Shaping a minibinder against a DUF3606 protein

The starting design is a 94-residue minibinder that rests its second and fourth helices against a DUF3606 domain-containing protein from Methylobacteriaceae. All structures here are computed, and every statement about binding comes from a prediction rather than a measurement.

Target sequence: MADERSGVDGDPGGDPTAVVMREPRDRAYWARRFEVPVEQVQAAVEAVGPDPAQVAAHLGKPWPYEASGIV

Starting binder: SNSSSAAAALAGFDVEKAVATLRKALKEYGVEESIIDDAVKSLRKVKSPILKVRFKTKKGTHTEDVNIKGRSPYSVAYDIALYVFDALEAEAAQ

Predicted structure:
Amino acid sequence: MADERSGVDGDPGGDPTAVVMREPRDRAYWARRFEVPVEQVQAAVEAVGPDPAQVAAHLGKPWPYEASGIV
Amino acid sequence: SNSSSAAAALAGFDVEKAVATLRKALKEYGVEESIIDDAVKSLRKVKSPILKVRFKTKKGTHTEDVNIKGRSPYSVAYDIALYVFDALEAEAAQ
């Protein structure tokens, strides 16, 4: 009960483990992360499920999608 | 603006696409129209690679700087939307 989130948040510096699109905040987060319209992320999740690596692959992007080291 | 470095940085930034994206994201969340209008107005006033977003809620005025240089209109719009969501959720919690 000490953590504010029970299923998603274990590491504030790490990436979420699933592409959750249920709430508008979640949709905005992933659309920002992948730098595409929400509709493209939604279509990717529908096509391949919520695994971030599979969603990224569907969008033609590496995973982790890194601003940090890979352009 | 013109042929200055600020104008060159803004030349590739599609303000209208960012505005449309931002409105849609904020409406989906249920943000009040006055707040949406504030955020959109800030975005349309961009004149440098640092965009100053300002909006007013029942608890006060929020201001945030957003770097738009080299970013897609989607990335910028959703970054602004997330800032608005965070501010509203924080106000609701306190």
């Amino acid at each position: 009960m000490a953590d504010e989130r029970s299923g998603v948040d274990g590491d504030p510096g790490g990436d979420p483990t699933a592409v959750v699109m249920r709430e508008p905040r979640d949709r905005a987060y992933w659309a920002r992360r992948f730098e595409v319209p929400v509709e493209q992320v939604q279509a990717a999740v529908e096509a391949v499920g919520p695994d971030p690596a599979q969603v990224a692959a569907h969008l033609g992007k590496p995973w982790p999608y890194e601003a940090s080291g890979i352009v | 603006s013109n042929s200055s470095s600020a104008a060159a940085a803004l030349a590739g930034f599609d303000v209208e696409k960012a505005v449309a994206t931002l409105r849609k994201a904020l409406k989906e969340y249920g943000v009040e129209e006055s707040i949406i209008d504030d955020a959109v107005k800030s975005l349309r006033k961009v004149k440098s690679p640092i965009l100053k977003v300002r909006f007013k809620t029942k608890k006060g005025t929020h201001t945030e700087d957003v770097n738009i240089k080299g970013r897609s209109p989607y990335s910028v719009a959703y970054d602004i939307a997330l800032y608005v969501f965070d501010a509203l959720e924080a106000e609701a919690a306190q």

The site is an arginine-rich target helix, the following loop and the start of another helix. From the binder's second helix, Lys24 and Glu28 form salt bridges with target Glu39 and Arg27, respectively, while Tyr29 touches target Pro24. From the fourth, Tyr74 and Ser75 meet the loop, Tyr78 and Leu82 lie against the arginine-rich helix, and Asp79, Phe85 and Asp86 engage its arginines. Each round makes substitutions in the incumbent, the best binder so far, and is judged against it.

What does Glu28Tyr do? It is predicted to weaken binding greatly. Glutamate offers a negative charge to target Arg27, which neutral tyrosine cannot, and the variant has no reliable placement on the target. The missing salt bridge is a plausible cause.

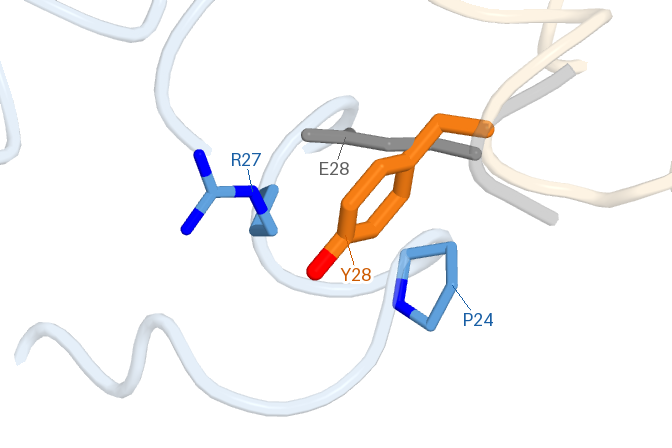
Glu28Tyr near target Pro24 and Arg27, with the old side chain in gray, the new one in orange and target residues in blue. Here and below, any dashes link polar atoms that lie close in one sampled model; the description keeps to bonds found in a majority of the models.

How does Glu28Thr + Asp79Asn fare? Predicted binding is sharply reduced. Both new side chains are polar but uncharged, so neither can replace the salt bridges to target Arg27 and Arg32. No convincing complex emerges, and the two effects cannot be separated.

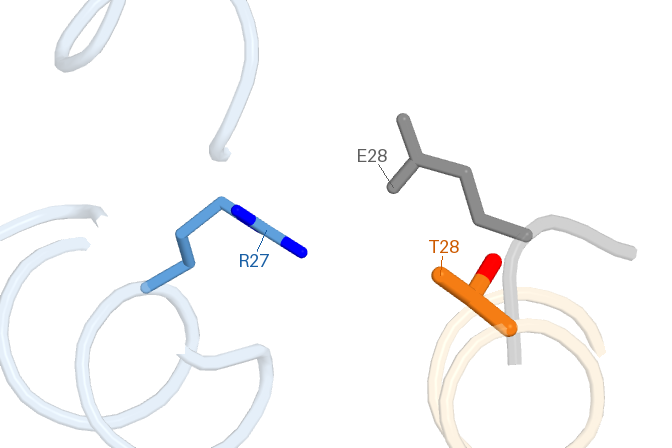
Glu28Thr beside target Arg27.

What follows from Tyr74Leu + Phe85Leu? The pair is predicted to destabilize the complex severely. In the incumbent, Tyr74 covers target Val36 and Pro37, and Phe85 lies against target Arg25. Leucine is hydrophobic but lacks a broad aromatic face, which may matter at either site, although the variant's position is too uncertain to tell.

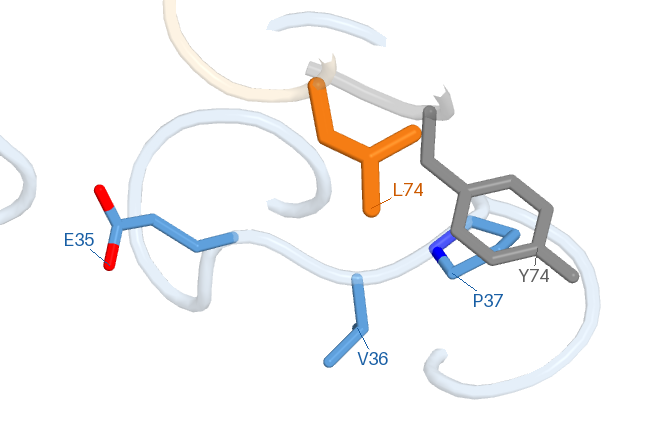
Tyr74Leu with target Glu35, Val36 and Pro37.

What about Glu28Leu? It is predicted to be strongly deleterious, leaving no dependable pose. Leucine is near glutamate in size but cannot pair with target Arg27, which suggests that charge matters more than bulk here.

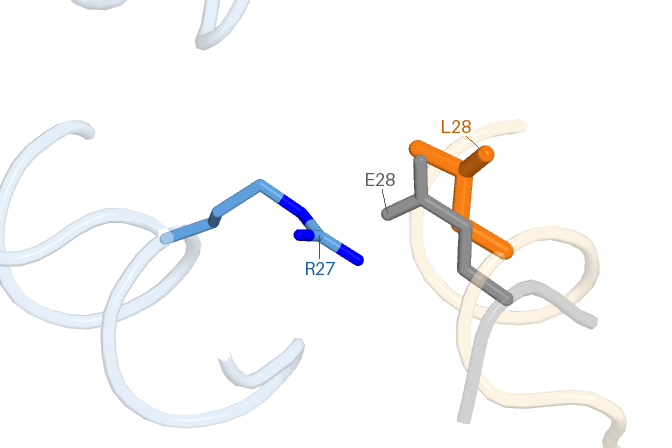
Glu28Leu next to target Arg27.

What happens with Glu28Arg + Phe85Glu? Predicted binding is greatly reduced, and the binder finds no clear seat. In the old arrangement, Arg28 would face the like charge of target Arg27. Glu85 could in principle attract target Arg25, but it gives up the ring that rests there.

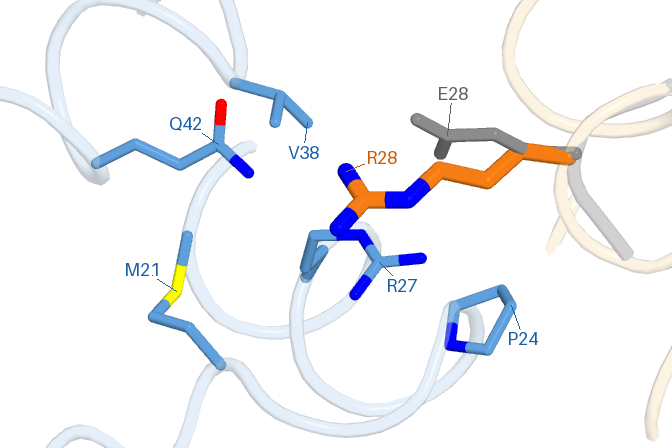
Glu28Arg laid onto the earlier design's pose, with target Met21, Pro24, Arg27, Val38 and Gln42.

Where does Tyr74Ile + Ser75Glu + Asp86Glu lead? It is predicted to diminish binding heavily. The ring over target Val36 and Pro37 disappears, an acid replaces the serine beside negatively charged target Glu35, and the partner of target Arg25 lengthens. Without a trustworthy pose, any of these could be responsible.

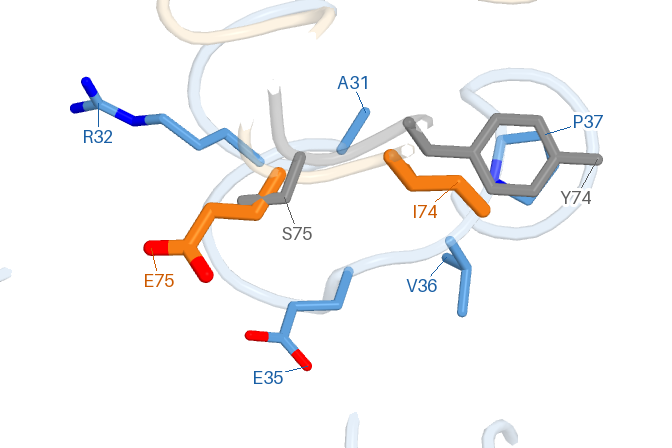
Tyr74Ile + Ser75Glu with target Ala31, Arg32, Glu35, Val36 and Pro37.

What is the effect of Tyr29Phe in the binder? It is predicted to be roughly neutral, so the incumbent stays. Phe29 keeps the contact with target Pro24 and adds target Arg25 and Ala28, while binder Tyr74 picks up target Glu35. The hydroxyl appears dispensable, and extra contacts need not bring a gain.

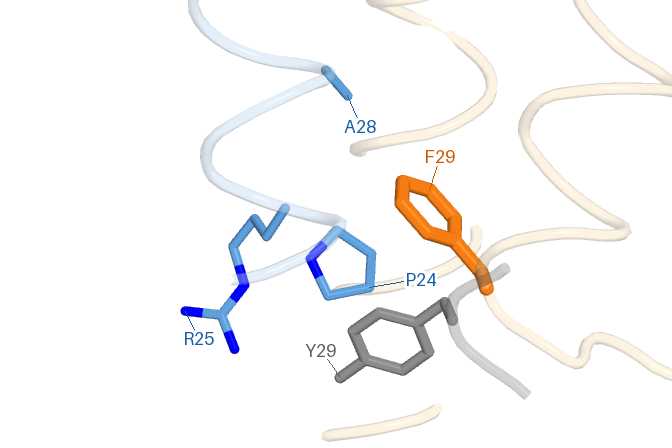
Tyr29Phe among target Pro24, Arg25 and Ala28.

How does the design respond to Tyr74Val + Phe85Ala? The pair is predicted to weaken binding drastically, with no credible docked arrangement. Much smaller side chains replace the rings against the target loop and target Arg25, so lost packing is a reasonable inference.

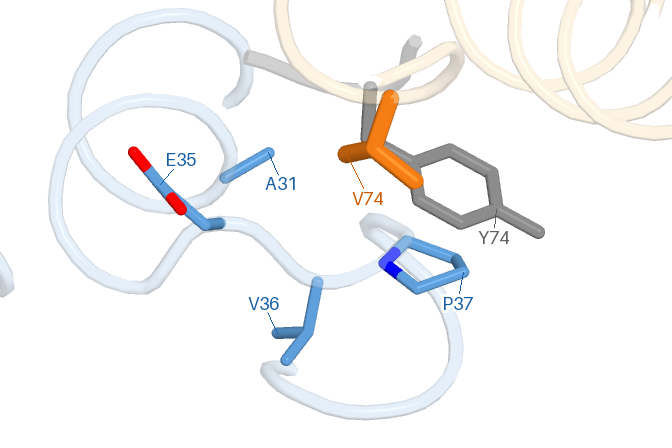
Tyr74Val near target Ala31, Glu35, Val36 and Pro37.

And Tyr74Lys + Asp79Glu? Predicted binding is again far lower, and the pose is unresolved. Lysine brings a charge to the nonpolar target Val36 and Pro37. It seems the likelier cause, since glutamate preserves the charge facing target Arg32, but neither is tested alone.

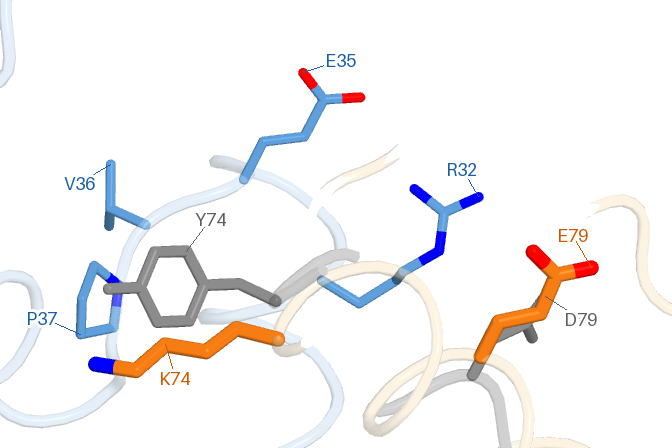
Tyr74Lys + Asp79Glu with target Arg32, Glu35, Val36 and Pro37.

What comes of Ser75Trp + Asp79Glu + Leu82Ile? The trio is predicted to strengthen binding and becomes the incumbent. Where serine touches only target Glu35, Trp75 also reaches target Arg32. Glu79 preserves the salt bridge to that arginine, and Ile82 keeps target Ala28 and Arg32 while releasing target Arg25 and Tyr29. Surrounding an arginine with an aromatic ring and an acid is favorable chemistry and may explain the gain, though the credit belongs to the set.

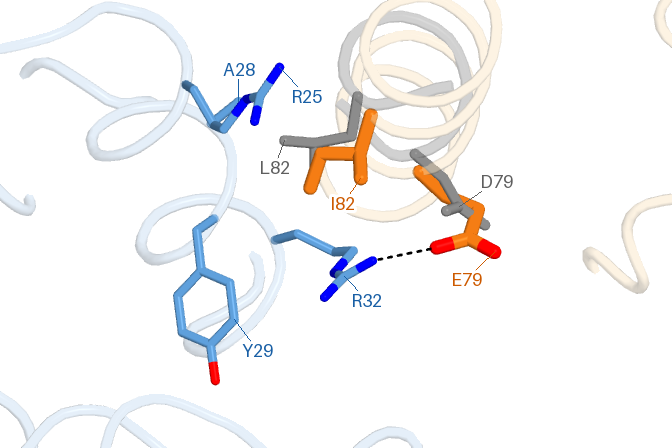
Leu82Ile + Asp79Glu with target Arg25, Ala28, Tyr29 and Arg32.

What does Glu64Lys + Lys69Phe bring? Predicted binding is improved, and both substitutions are carried forward. Binder position 64 lies in the second strand and position 69 in a loop. Neither makes lasting contact with the target before or after, so the contacts do not explain this result.

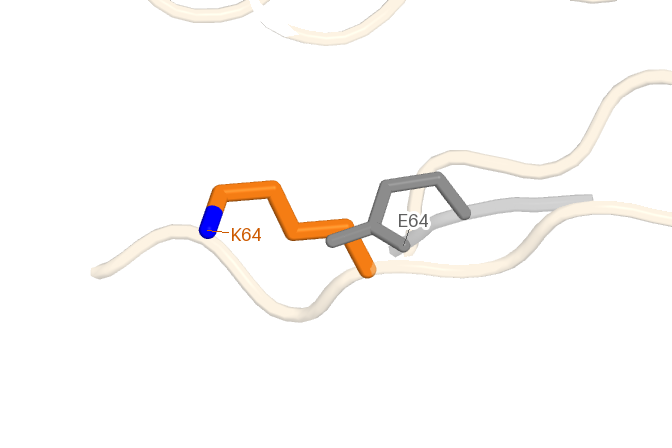
Glu64Lys, with no target residue close enough to be drawn.

How does Tyr74Ile + Phe85Tyr compare? It is predicted to diminish binding and is set aside. Ile74 touches target Glu35, Val36 and Pro37, just as the incumbent's tyrosine does. Tyr85 retains target Arg25 and adds target Pro24, while binder Asp86 gains packing against target Arg25. No partner is lost, so the reason is unclear; a branched side chain may simply cover the loop less well than a ring.

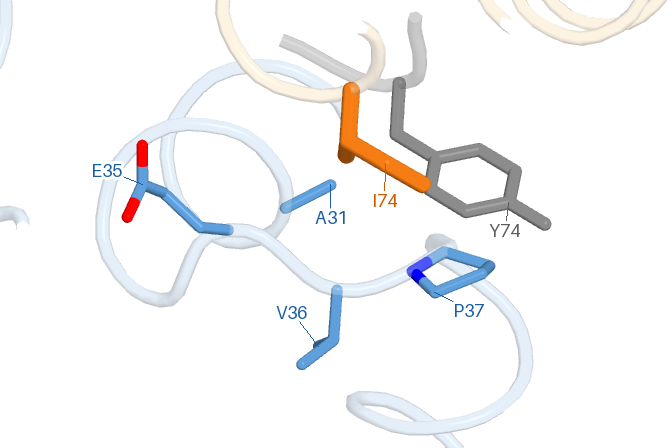
Tyr74Ile beside target Ala31, Glu35, Val36 and Pro37.

What if Trp75Ser + Ile82Leu restores two starting residues? This is predicted to destabilize the complex greatly. Leu82 regains target Arg25 and Tyr29, but Ser75 only grazes target Arg32 and Glu35, and binder Arg71 now lies near the like charge of target Arg32. Glu79 is still present, which suggests that the earlier gain depends on Trp75, Ile82 or both.

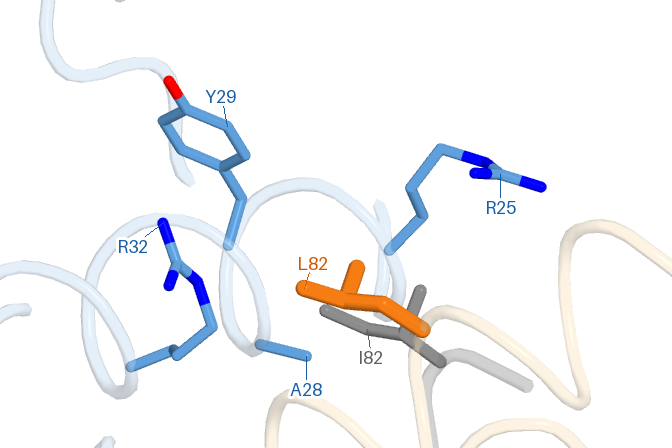
Ile82Leu with target Arg25, Ala28, Tyr29 and Arg32.

How about Trp75Ser + Ile82Phe? Predicted binding is steeply reduced, and no reliable pose remains. The tryptophan against target Arg32 and Glu35 is gone again, and phenylalanine may be too bulky beside target Ala28, although its own effect is not isolated.

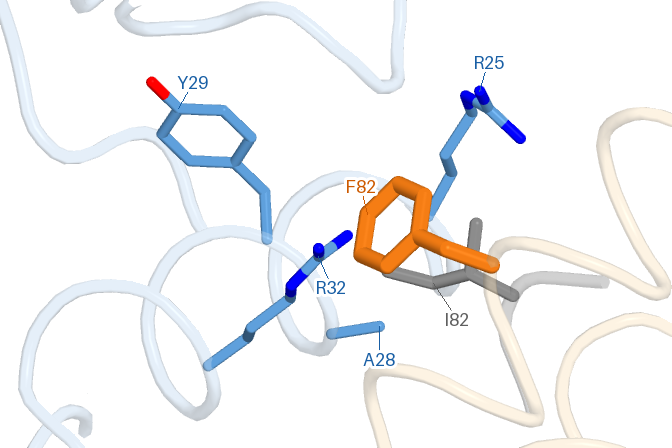
Ile82Phe near target Arg25, Ala28, Tyr29 and Arg32.

What results from Arg71Val + Ile82Gln? The pair is predicted to be highly deleterious. In a binder loop, Val71 exchanges the arginine's faint contacts with target Glu35 and Glu66 for packing against target Ser68. Gln82 hydrogen-bonds to target Arg32 but loses isoleucine's packing there and on target Ala28, and binder Tyr78 no longer packs against target Val38. The new hydrogen bond apparently cannot offset the combined losses.

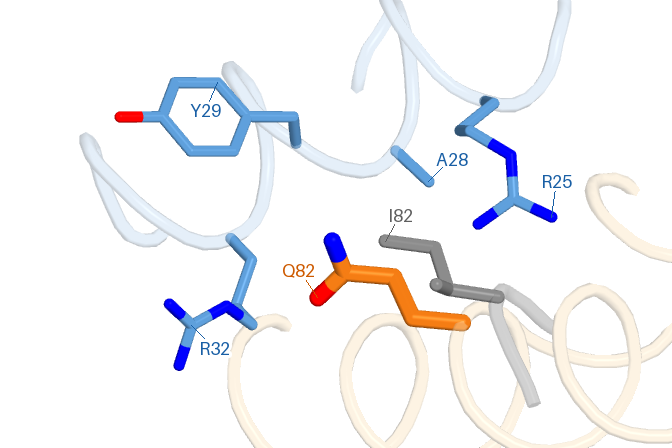
Ile82Gln among target Arg25, Ala28, Tyr29 and Arg32.

What does Glu79Arg change? It is predicted to weaken binding. Arg79 still touches target Arg32, but the salt bridge is gone, the binder shifts, and its Ile82 loses contact with that arginine. This single substitution supports the inference that position 79 favors a negative charge.

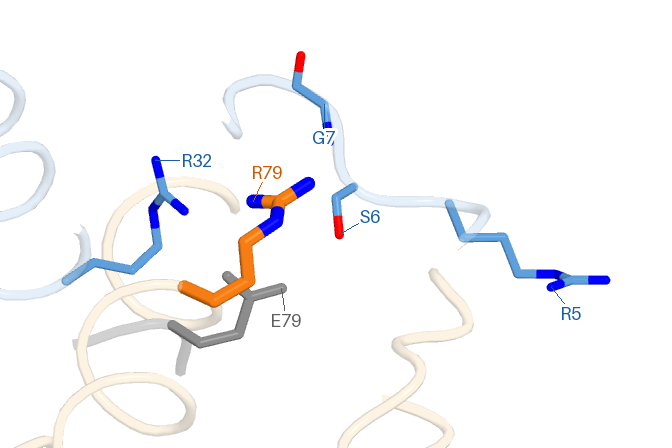
Glu79Arg with target Arg5, Ser6, Gly7 and Arg32.

How does the binder fare with Tyr29Met? The substitution is predicted to boost binding and is kept. Methionine rests on target Pro24, as tyrosine does. Its flexible, nonpolar chain may fit the proline better than a rigid tyrosine or phenylalanine ring, but the unchanged contact cannot establish why.

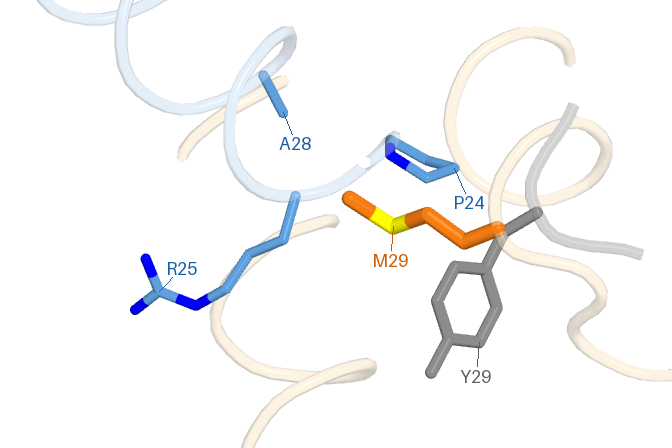
Tyr29Met beside target Pro24, Arg25 and Ala28.

The best design overall carries Tyr29Met + Glu64Lys + Lys69Phe + Ser75Trp + Asp79Glu + Leu82Ile. Its interface is modelled with confidence, and its predicted binding is greatly improved over the start.

Final binder: SNSSSAAAALAGFDVEKAVATLRKALKEMGVEESIIDDAVKSLRKVKSPILKVRFKTKKGTHTKDVNIFGRSPYWVAYEIAIYVFDALEAEAAQ

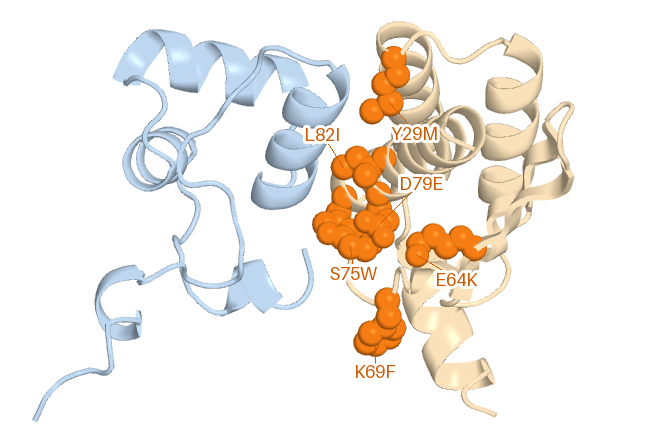
The whole final complex, with the target in pale blue, the binder in pale orange and side chains that differ from the start as orange spheres.

The predictions favor a binder that meets this target's arginines with acids and packs closely around them. Binder Glu28 pairs with target Arg27, Glu79 with target Arg32, and Asp86 with target Arg25, with single substitutions supporting the first two. They also favor large, aromatic Trp75 together with nonpolar Ile82 around target Arg32, and flexible Met29 on target Pro24. Binder Tyr74 on the target loop and Phe85 on target Arg25 look worth keeping, though neither is changed alone. Binder Lys64 and Phe69 are favored as a pair for no evident structural reason.

Binder Tyr78 spans the middle of the site and hydrogen-bonds to the backbone of target Val38. At the edges, binder Lys24 pairs with target Glu39, while binder Arg71 and Ser72 engage target Glu35. These roles rest on the modelled structure, since no round isolates them. The predictions argue against removing or reversing the negative charge at binder positions 28 and 79 and, less directly, against replacing the rings at 74 and 85, returning 75 to serine, or putting a polar or bulky aromatic side chain at 82.